Biochemist: The starting design is a nanobody, numbered sequentially like its target: QLQLQESGPGLVKPSETLSLTCTVSGGSISSGGYYWGWIRQPPGKGLEWIGHIYYSGRTYYNPSLENRVTISVDTSKNQFSLKLSSVTAADTAVYYCARETYFGSFDYRGQGTLVTVSS

The target is the DNA primase large subunit PriL from Thermoplasma acidophilum: MILPDRKQILDRELIRRIADTTISGSGHSDGLSEYASIRKAAFAFVESAVLGDQAYSPIENAELAFIVWILAALDENIITARTIIKARDTVEKQLRLVEHYEDLEEFGSRLGIEISVFGEQIGKDHLYRIGVADFATYASRVTGSKYRLSNQIVREGYVYVDEDVMAKVLREAFVSFMFDTLDQIRKEDAIETIKSVLDDLEKIRESYRKAHNVRMIAGKGDASMFPPCMKEIIKNLESGVNVSHMGRLALASFLHKAGYSEDEIVPYFRNAPDFDENITRYQIKHISGEISGTEYTPPKCETMRSNHLCYMDDDPLCHREWMKHPLTYYEVKRRNRKIR

In silico complex, binder last:
Amino acid sequence: MILPDRKQILDRELIRRIADTTISGSGHSDGLSEYASIRKAAFAFVESAVLGDQAYSPIENAELAFIVWILAALDENIITARTIIKARDTVEKQLRLVEHYEDLEEFGSRLGIEISVFGEQIGKDHLYRIGVADFATYASRVTGSKYRLSNQIVREGYVYVDEDVMAKVLREAFVSFMFDTLDQIRKEDAIETIKSVLDDLEKIRESYRKAHNVRMIAGKGDASMFPPCMKEIIKNLESGVNVSHMGRLALASFLHKAGYSEDEIVPYFRNAPDFDENITRYQIKHISGEISGTEYTPPKCETMRSNHLCYMDDDPLCHREWMKHPLTYYEVKRRNRKIR
Amino acid sequence: QLQLQESGPGLVKPSETLSLTCTVSGGSISSGGYYWGWIRQPPGKGLEWIGHIYYSGRTYYNPSLENRVTISVDTSKNQFSLKLSSVTAADTAVYYCARETYFGSFDYRGQGTLVTVSS
């Protein structure tokens, strides 16, 4: 299980030893073989995150430490985001598999979170206790009414929660721990420390660029005709920026109604930090009516505005009194292009 | 629920320094995983990203503004601030403070404050 240790992660001498371990043509000692395995697993984890591989990839503290230095040296916002999301999801799965409650309490302690197992007082659905301040900080990052403080049992400055809520709170605290720790490493220091593996860093960048280029090729039609709201959602997805569920639904239903096939729509989501191809294809099939029998229409402009998805800016067509729907925008733009 | 509120003078003279403060309530500025940013919208134009700060003090600025911009944070007051020096009429805009995800999206934004640069 990952037990976060900022001092171990920031141990530049350890990271240098892991980076400098040779694989080729040398008599590896058992200690050197261990470091080589750690380095290899760390690079594989980052690459799988960049490629959107959803497979569970268990890692230990030493791999996590080296992953942080890879991210610091790369200094690529989207690679960092995808890798931390994958690490977050790994941690959430590990937290659900904890056999000894002391390990859970130690995990919380290393993140600076007041958490304990307290199940005998309330029952199995409320086995865990989190300090109110910590719950308020991290549960706010989790979507859903289940995670709101108003829906919890609160006693004497503590929130009593089930395993699901506990895991979600701790995973969000782990994200904060990762960013706080990464922030302490200067890019120049990371590059110097792991300079013996710079070729492997460039392989990661190449994998990202290839994934990006595949998305660009998959586009059909002229995206310049899309309304500003859809262009902004696409830009955010491409940049690895988190897009709300409503934003993703709006884009998928818009592309479907614009005549894009499932295979043409999926690439628009492939660069999202939390991309899951199976879930995305299911959602597209649901929107298209293949599963539900009912085709979804993208939200009208009023609904886009109320969900903070409208980016009409100074676009003269968006400011027309009769412009009520993103599909109407697209139709008008396509008609005007034909006249040109 | 997290709320952000801009404050500062609505009128600034040319060549002076525009100074705004964002007060964060309903959440802590000191929690990692987020950046605290400033954006602006000149009349009739699009949103322009000014820069952001991590609660540790590490800053990132729009290259077009970086020689005039200072963003700072006061974690004890749960506030962060913008200073834009040597302003001109081109700096007249609605200024927003916002919480920025590490992906660059803004999930919470203030209502905005108009700052007019005029003699």

How does the nanobody sit?

Structural biologist: It has no reliable placement. All structures and binding effects here are computed, and none has been checked by experiment.

Biochemist: Would Y55R+F103L+S105Y, in CDR2 and CDR3, tighten or loosen its grip?

Structural biologist: Neither, in the prediction. Placement stays uncertain, so the starting design remains our reference.

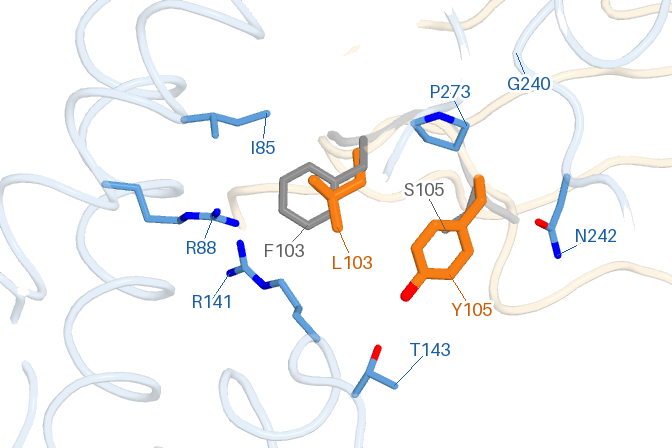
F103L and S105Y with target residues including Ile85 and Arg141 (old side chains gray, new orange, target blue). Only one of the repeated predictions is pictured each time, with dashes for its possible hydrogen bonds; the description keeps to bonds found in a majority of the models.

Biochemist: Does N62K+F103L, in the framework and CDR3, weaken or strengthen the grip?

Structural biologist: It greatly strengthens the predicted grip and becomes the reference. Leu103 rests against target Ile85, a plausible hydrophobic match, while Lys62 makes no lasting contact. Leucine does not rescue the previous variant, so its surroundings apparently matter.

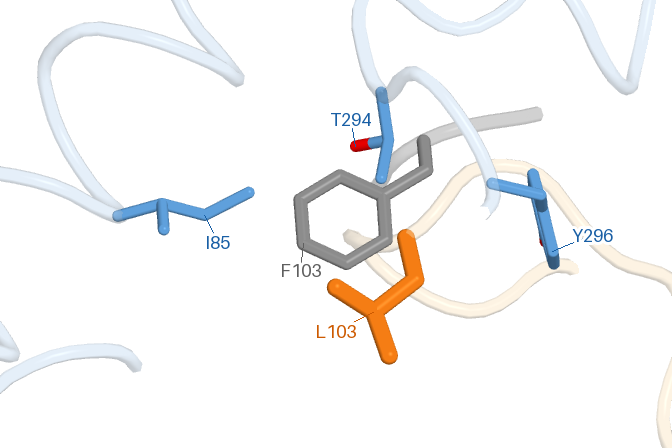
F103L with target Ile85, Thr294 and Tyr296.

Biochemist: Predict the consequence of R58W+K62N. Arg58, in CDR2, hydrogen-bonds to the target backbone at Asp183 and Ile185.

Structural biologist: Much weaker predicted engagement, with no settled pose. Tryptophan probably cannot reproduce arginine's hydrogen bonds, though losing Lys62 could also matter.

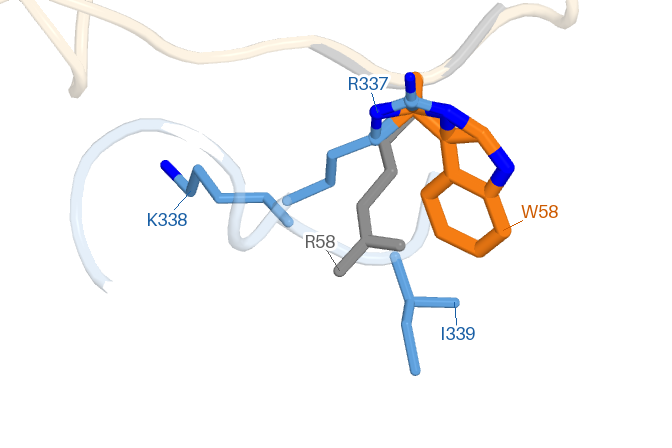
R58W with target Arg337, Lys338 and Ile339.

Biochemist: Is R58Y+K62N, at the same positions, predicted to bind more tightly than the reference?

Structural biologist: No, far less tightly, as modelled. Placement is again uncertain, and the two replacements cannot be judged separately.

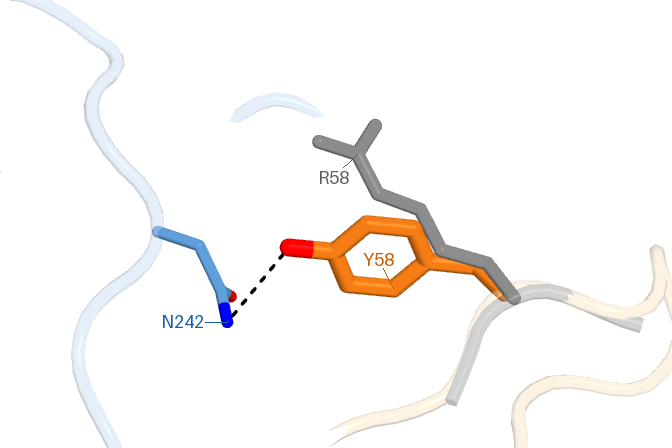
R58Y with target Asn242.

Biochemist: Would H52Y+K62N tighten or loosen the grip? His52, in CDR2, has no stable target contact.

Structural biologist: Loosen it sharply, in the prediction, leaving no dependable pose. Neither old residue holds the target, so direct contacts do not explain this.

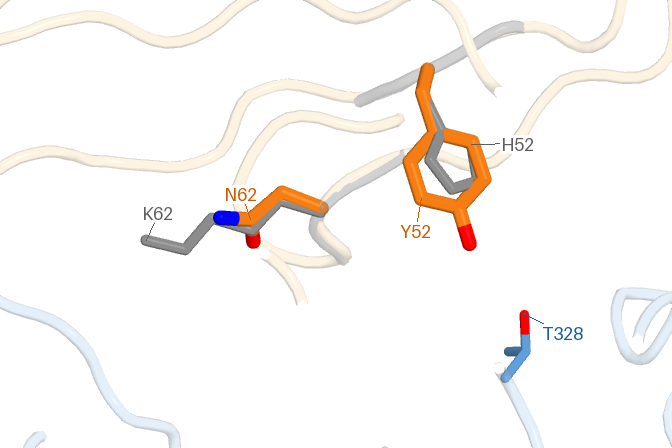
H52Y and K62N with target Thr328.

Biochemist: Does Y54E+L103S+G104D weaken or strengthen the grip? Tyr54, in CDR2, lies against target Phe179 and Asp183 and hydrogen-bonds to Asp180. Leu103 meets target Ile85, and Gly104 has no regular partner.

Structural biologist: It greatly weakens the computed grip, and the pose becomes unreliable. Glutamate may be repelled by those aspartates, while serine gives up hydrophobic surface.

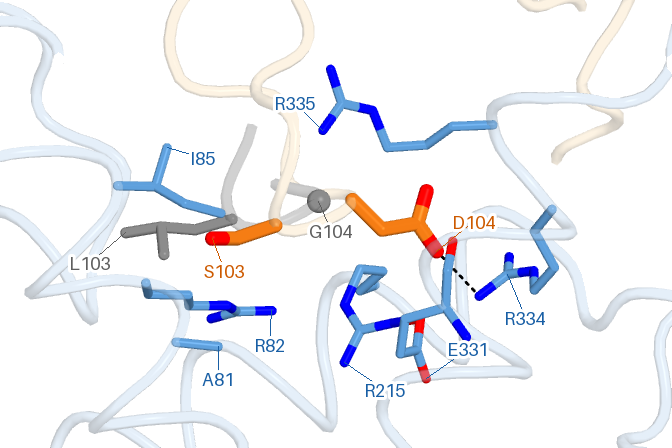
L103S and G104D with target residues including Ala81, Arg82 and Ile85.

Biochemist: Predict the consequence of Y55H+Y60R+K62N+S105Y. Tyr55 touches and hydrogen-bonds to target Asp180, and Tyr60 grazes target Asp75. Binder Lys62 and Ser105 lack stable contacts.

Structural biologist: Stronger predicted engagement, making this the reference. Arg60 forms a salt bridge with target Asp75, a plausible source of the gain, and His55 keeps the hydrogen bond. Asn62 and Tyr105 find no steady partners, and Tyr102 loses a hydrogen bond to target Glu172. Lys62 is evidently dispensable here.

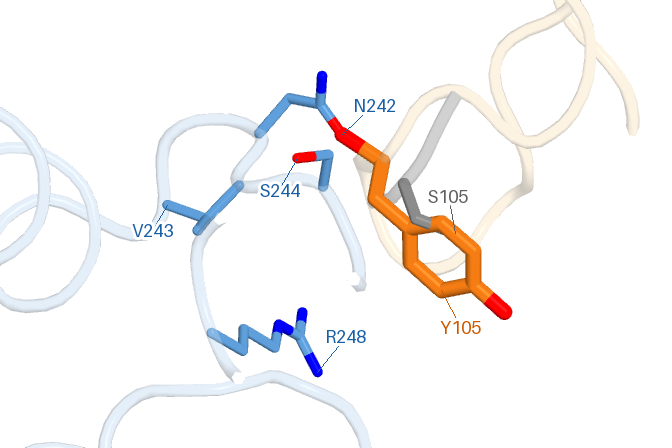
S105Y with target Asn242, Val243, Ser244 and Arg248.

Biochemist: Is E100H+Y105W+Y108P expected to bind more tightly than this reference? None of these CDR3 positions currently holds the target.

Structural biologist: No, less tightly, by prediction. The pose moves: His100 meets target Ser292, Trp105 makes a backbone-to-backbone hydrogen bond with target Glu295, and binder Tyr35 and Gln41 reach target Phe179 and His245, respectively. Arg60 loses its salt bridge, which may outweigh those additions.

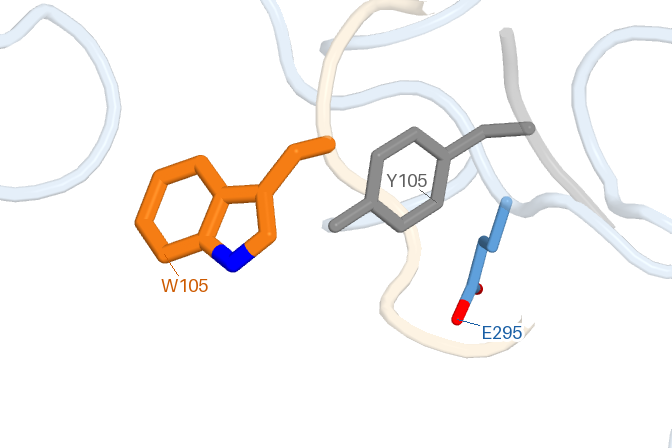
Y105W with target Glu295.

Biochemist: Would G33Y+R58F+G104V tighten or loosen the grip? Gly33, in CDR1, brushes target Phe179, Arg58 now holds target Asp183 by a salt bridge and a backbone hydrogen bond, and Gly104 remains unpartnered.

Structural biologist: Loosen it greatly, as modelled, with no trustworthy placement. Phenylalanine cannot supply arginine's polar interactions, and bulky replacements for glycine may distort the loops.

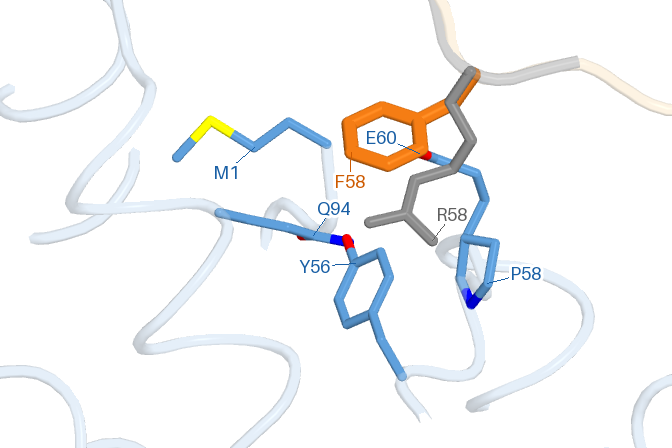
R58F with target residues including Tyr56, Pro58 and Glu60.

Biochemist: Does H55Y+Y105H weaken or strengthen the grip? His55 bonds to target Asp180, while Tyr105 has no steady partner.

Structural biologist: Neither, the predicted grip is essentially unchanged, so the reference stays. The pose shifts, with Tyr55 keeping the bond and adding packing, and His105 unengaged. Either ring seems acceptable at position 55.

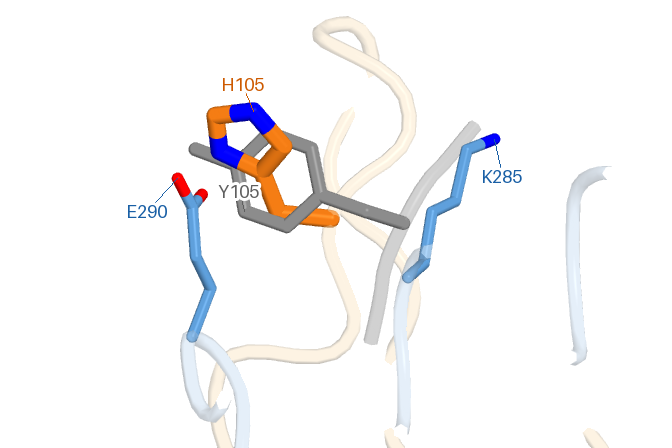
Y105H with target Lys285 and Glu290.

Biochemist: Predict the consequence of N62E+Y105W+Y108S, all at positions without lasting contacts.

Structural biologist: Stronger expected engagement, and this becomes the reference. Trp105 settles against target Leu249, Gln283 and Ile287, and Leu103 gains target Ile78. Glu62 and Ser108 stay unengaged. The broad indole probably suits this largely hydrophobic helical patch, although its presence in an earlier, poorer variant suggests that the accompanying replacements matter.

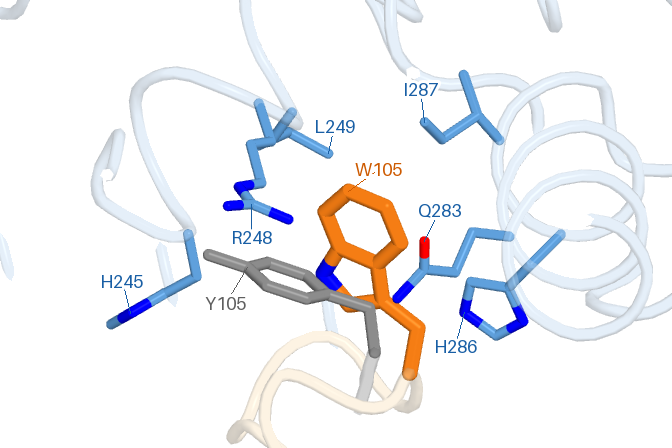
Y105W with target residues including Leu249, Gln283 and Ile287.

Biochemist: Is E62N+T101S+L103M predicted to bind more tightly than that reference? Thr101 touches target His245. Leu103 nestles among target Ile78, Ala81, Leu249 and Tyr296, its backbone hydrogen-bonding to His286 and Tyr296.

Structural biologist: No, probably less tightly, in the prediction. Ser101 keeps its contact and Asn62 has no steady one. Met103 retains only target Ala81, Leu249 and the Tyr296 bond. Tyr102 gains target Ile85, but Trp105 loses target Leu249. Branched leucine may fill this site better than flexible methionine.

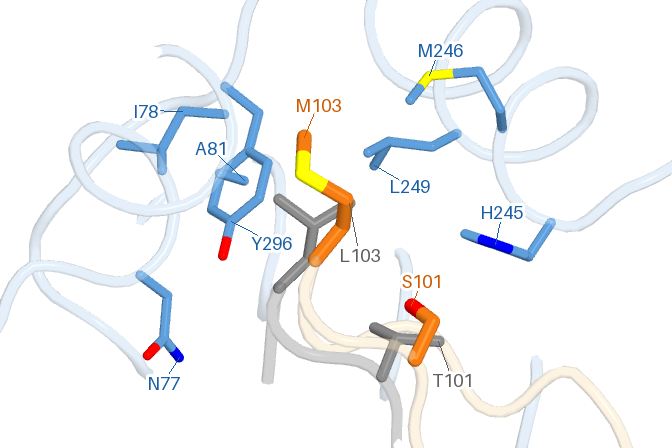
L103M and T101S with target residues including Ala81, His245, Leu249 and Tyr296.

Biochemist: Would G32N+Y102F+F106V tighten or loosen the grip? Gly32's backbone bonds to target Arg141 and Ser176, and Tyr102 contacts target Ala81 and Phe179. Phe106 leans on target Tyr282, its backbone bonding to Gln283.

Structural biologist: Loosen it severely, as computed, leaving no clear pose. Asparagine may strain CDR1 and valine sacrifices aromatic packing, but no single replacement can be blamed.

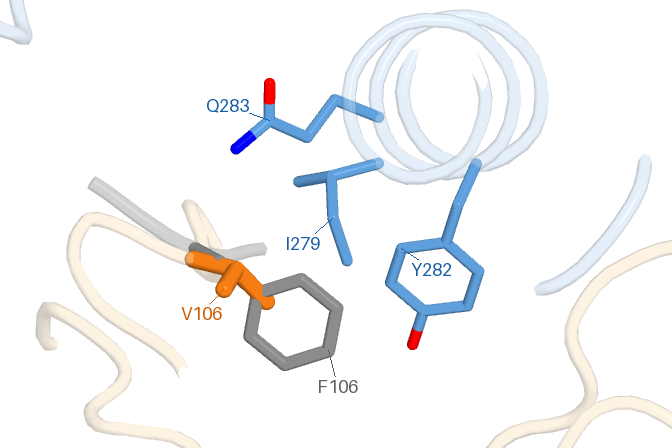
F106V with target Ile279, Tyr282 and Gln283.

Biochemist: Does E62N+G104S+S108P weaken or strengthen the grip? Of these, only Gly104 even grazes the target, at His286.

Structural biologist: It weakens the predicted grip. None of the new residues makes a lasting contact, and the binder shifts, its Gln41, Leu47 and Thr101 losing their packing against target Asn278, Ile279 and His245, respectively. Serine or proline may reshape CDR3.

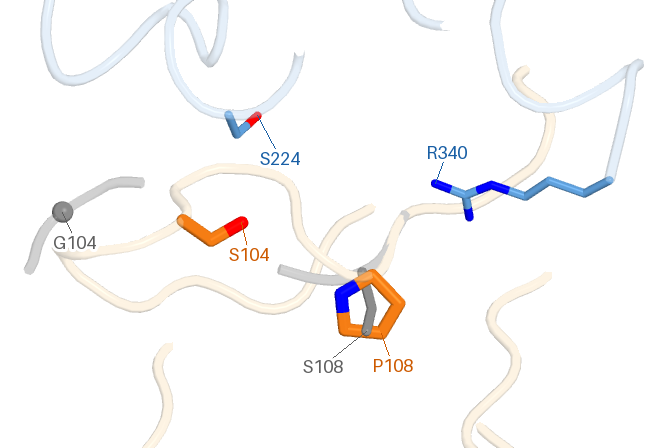
G104S and S108P with target Ser224 and Arg340.

Biochemist: Which design comes out best overall?

Structural biologist: The one carrying Y55H+Y60R+N62E+F103L+S105W+Y108S. It is predicted to bind far better than the start, with moderate confidence in its interface: QLQLQESGPGLVKPSETLSLTCTVSGGSISSGGYYWGWIRQPPGKGLEWIGHIYHSGRTRYEPSLENRVTISVDTSKNQFSLKLSSVTAADTAVYYCARETYLGWFDSRGQGTLVTVSS

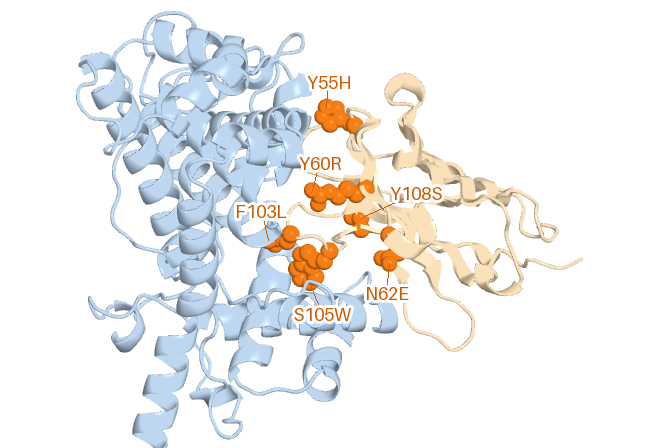
The final complex, with the target pale blue, the binder pale orange and side chains that differ from the start as orange spheres.

Biochemist: What does this target want from a binder?

Structural biologist: The predictions favor a hydrophobic CDR3: Tyr102 against target Ala81 and Phe179, Leu103 and Trp105 around target Leu249, and Phe106 against target Tyr282. In CDR2 they favor hydrogen-bond donors and positive charge, with Tyr54, histidine or tyrosine at 55, Ser56 and Arg58 facing target Asp180 and Asp183, and Arg60 pairing with target Asp75. Gly32 adds backbone bonds, while framework Gln41, Leu47 and Arg109 hold the target between Asp276 and Tyr282.

They disfavor variants with aromatics at binder position 58, an acid at 54, proline at 108, serine at 103, valine at 106, or replacements of Gly32, Gly33 or Gly104. Because every variant combines replacements, these individual preferences remain inferences.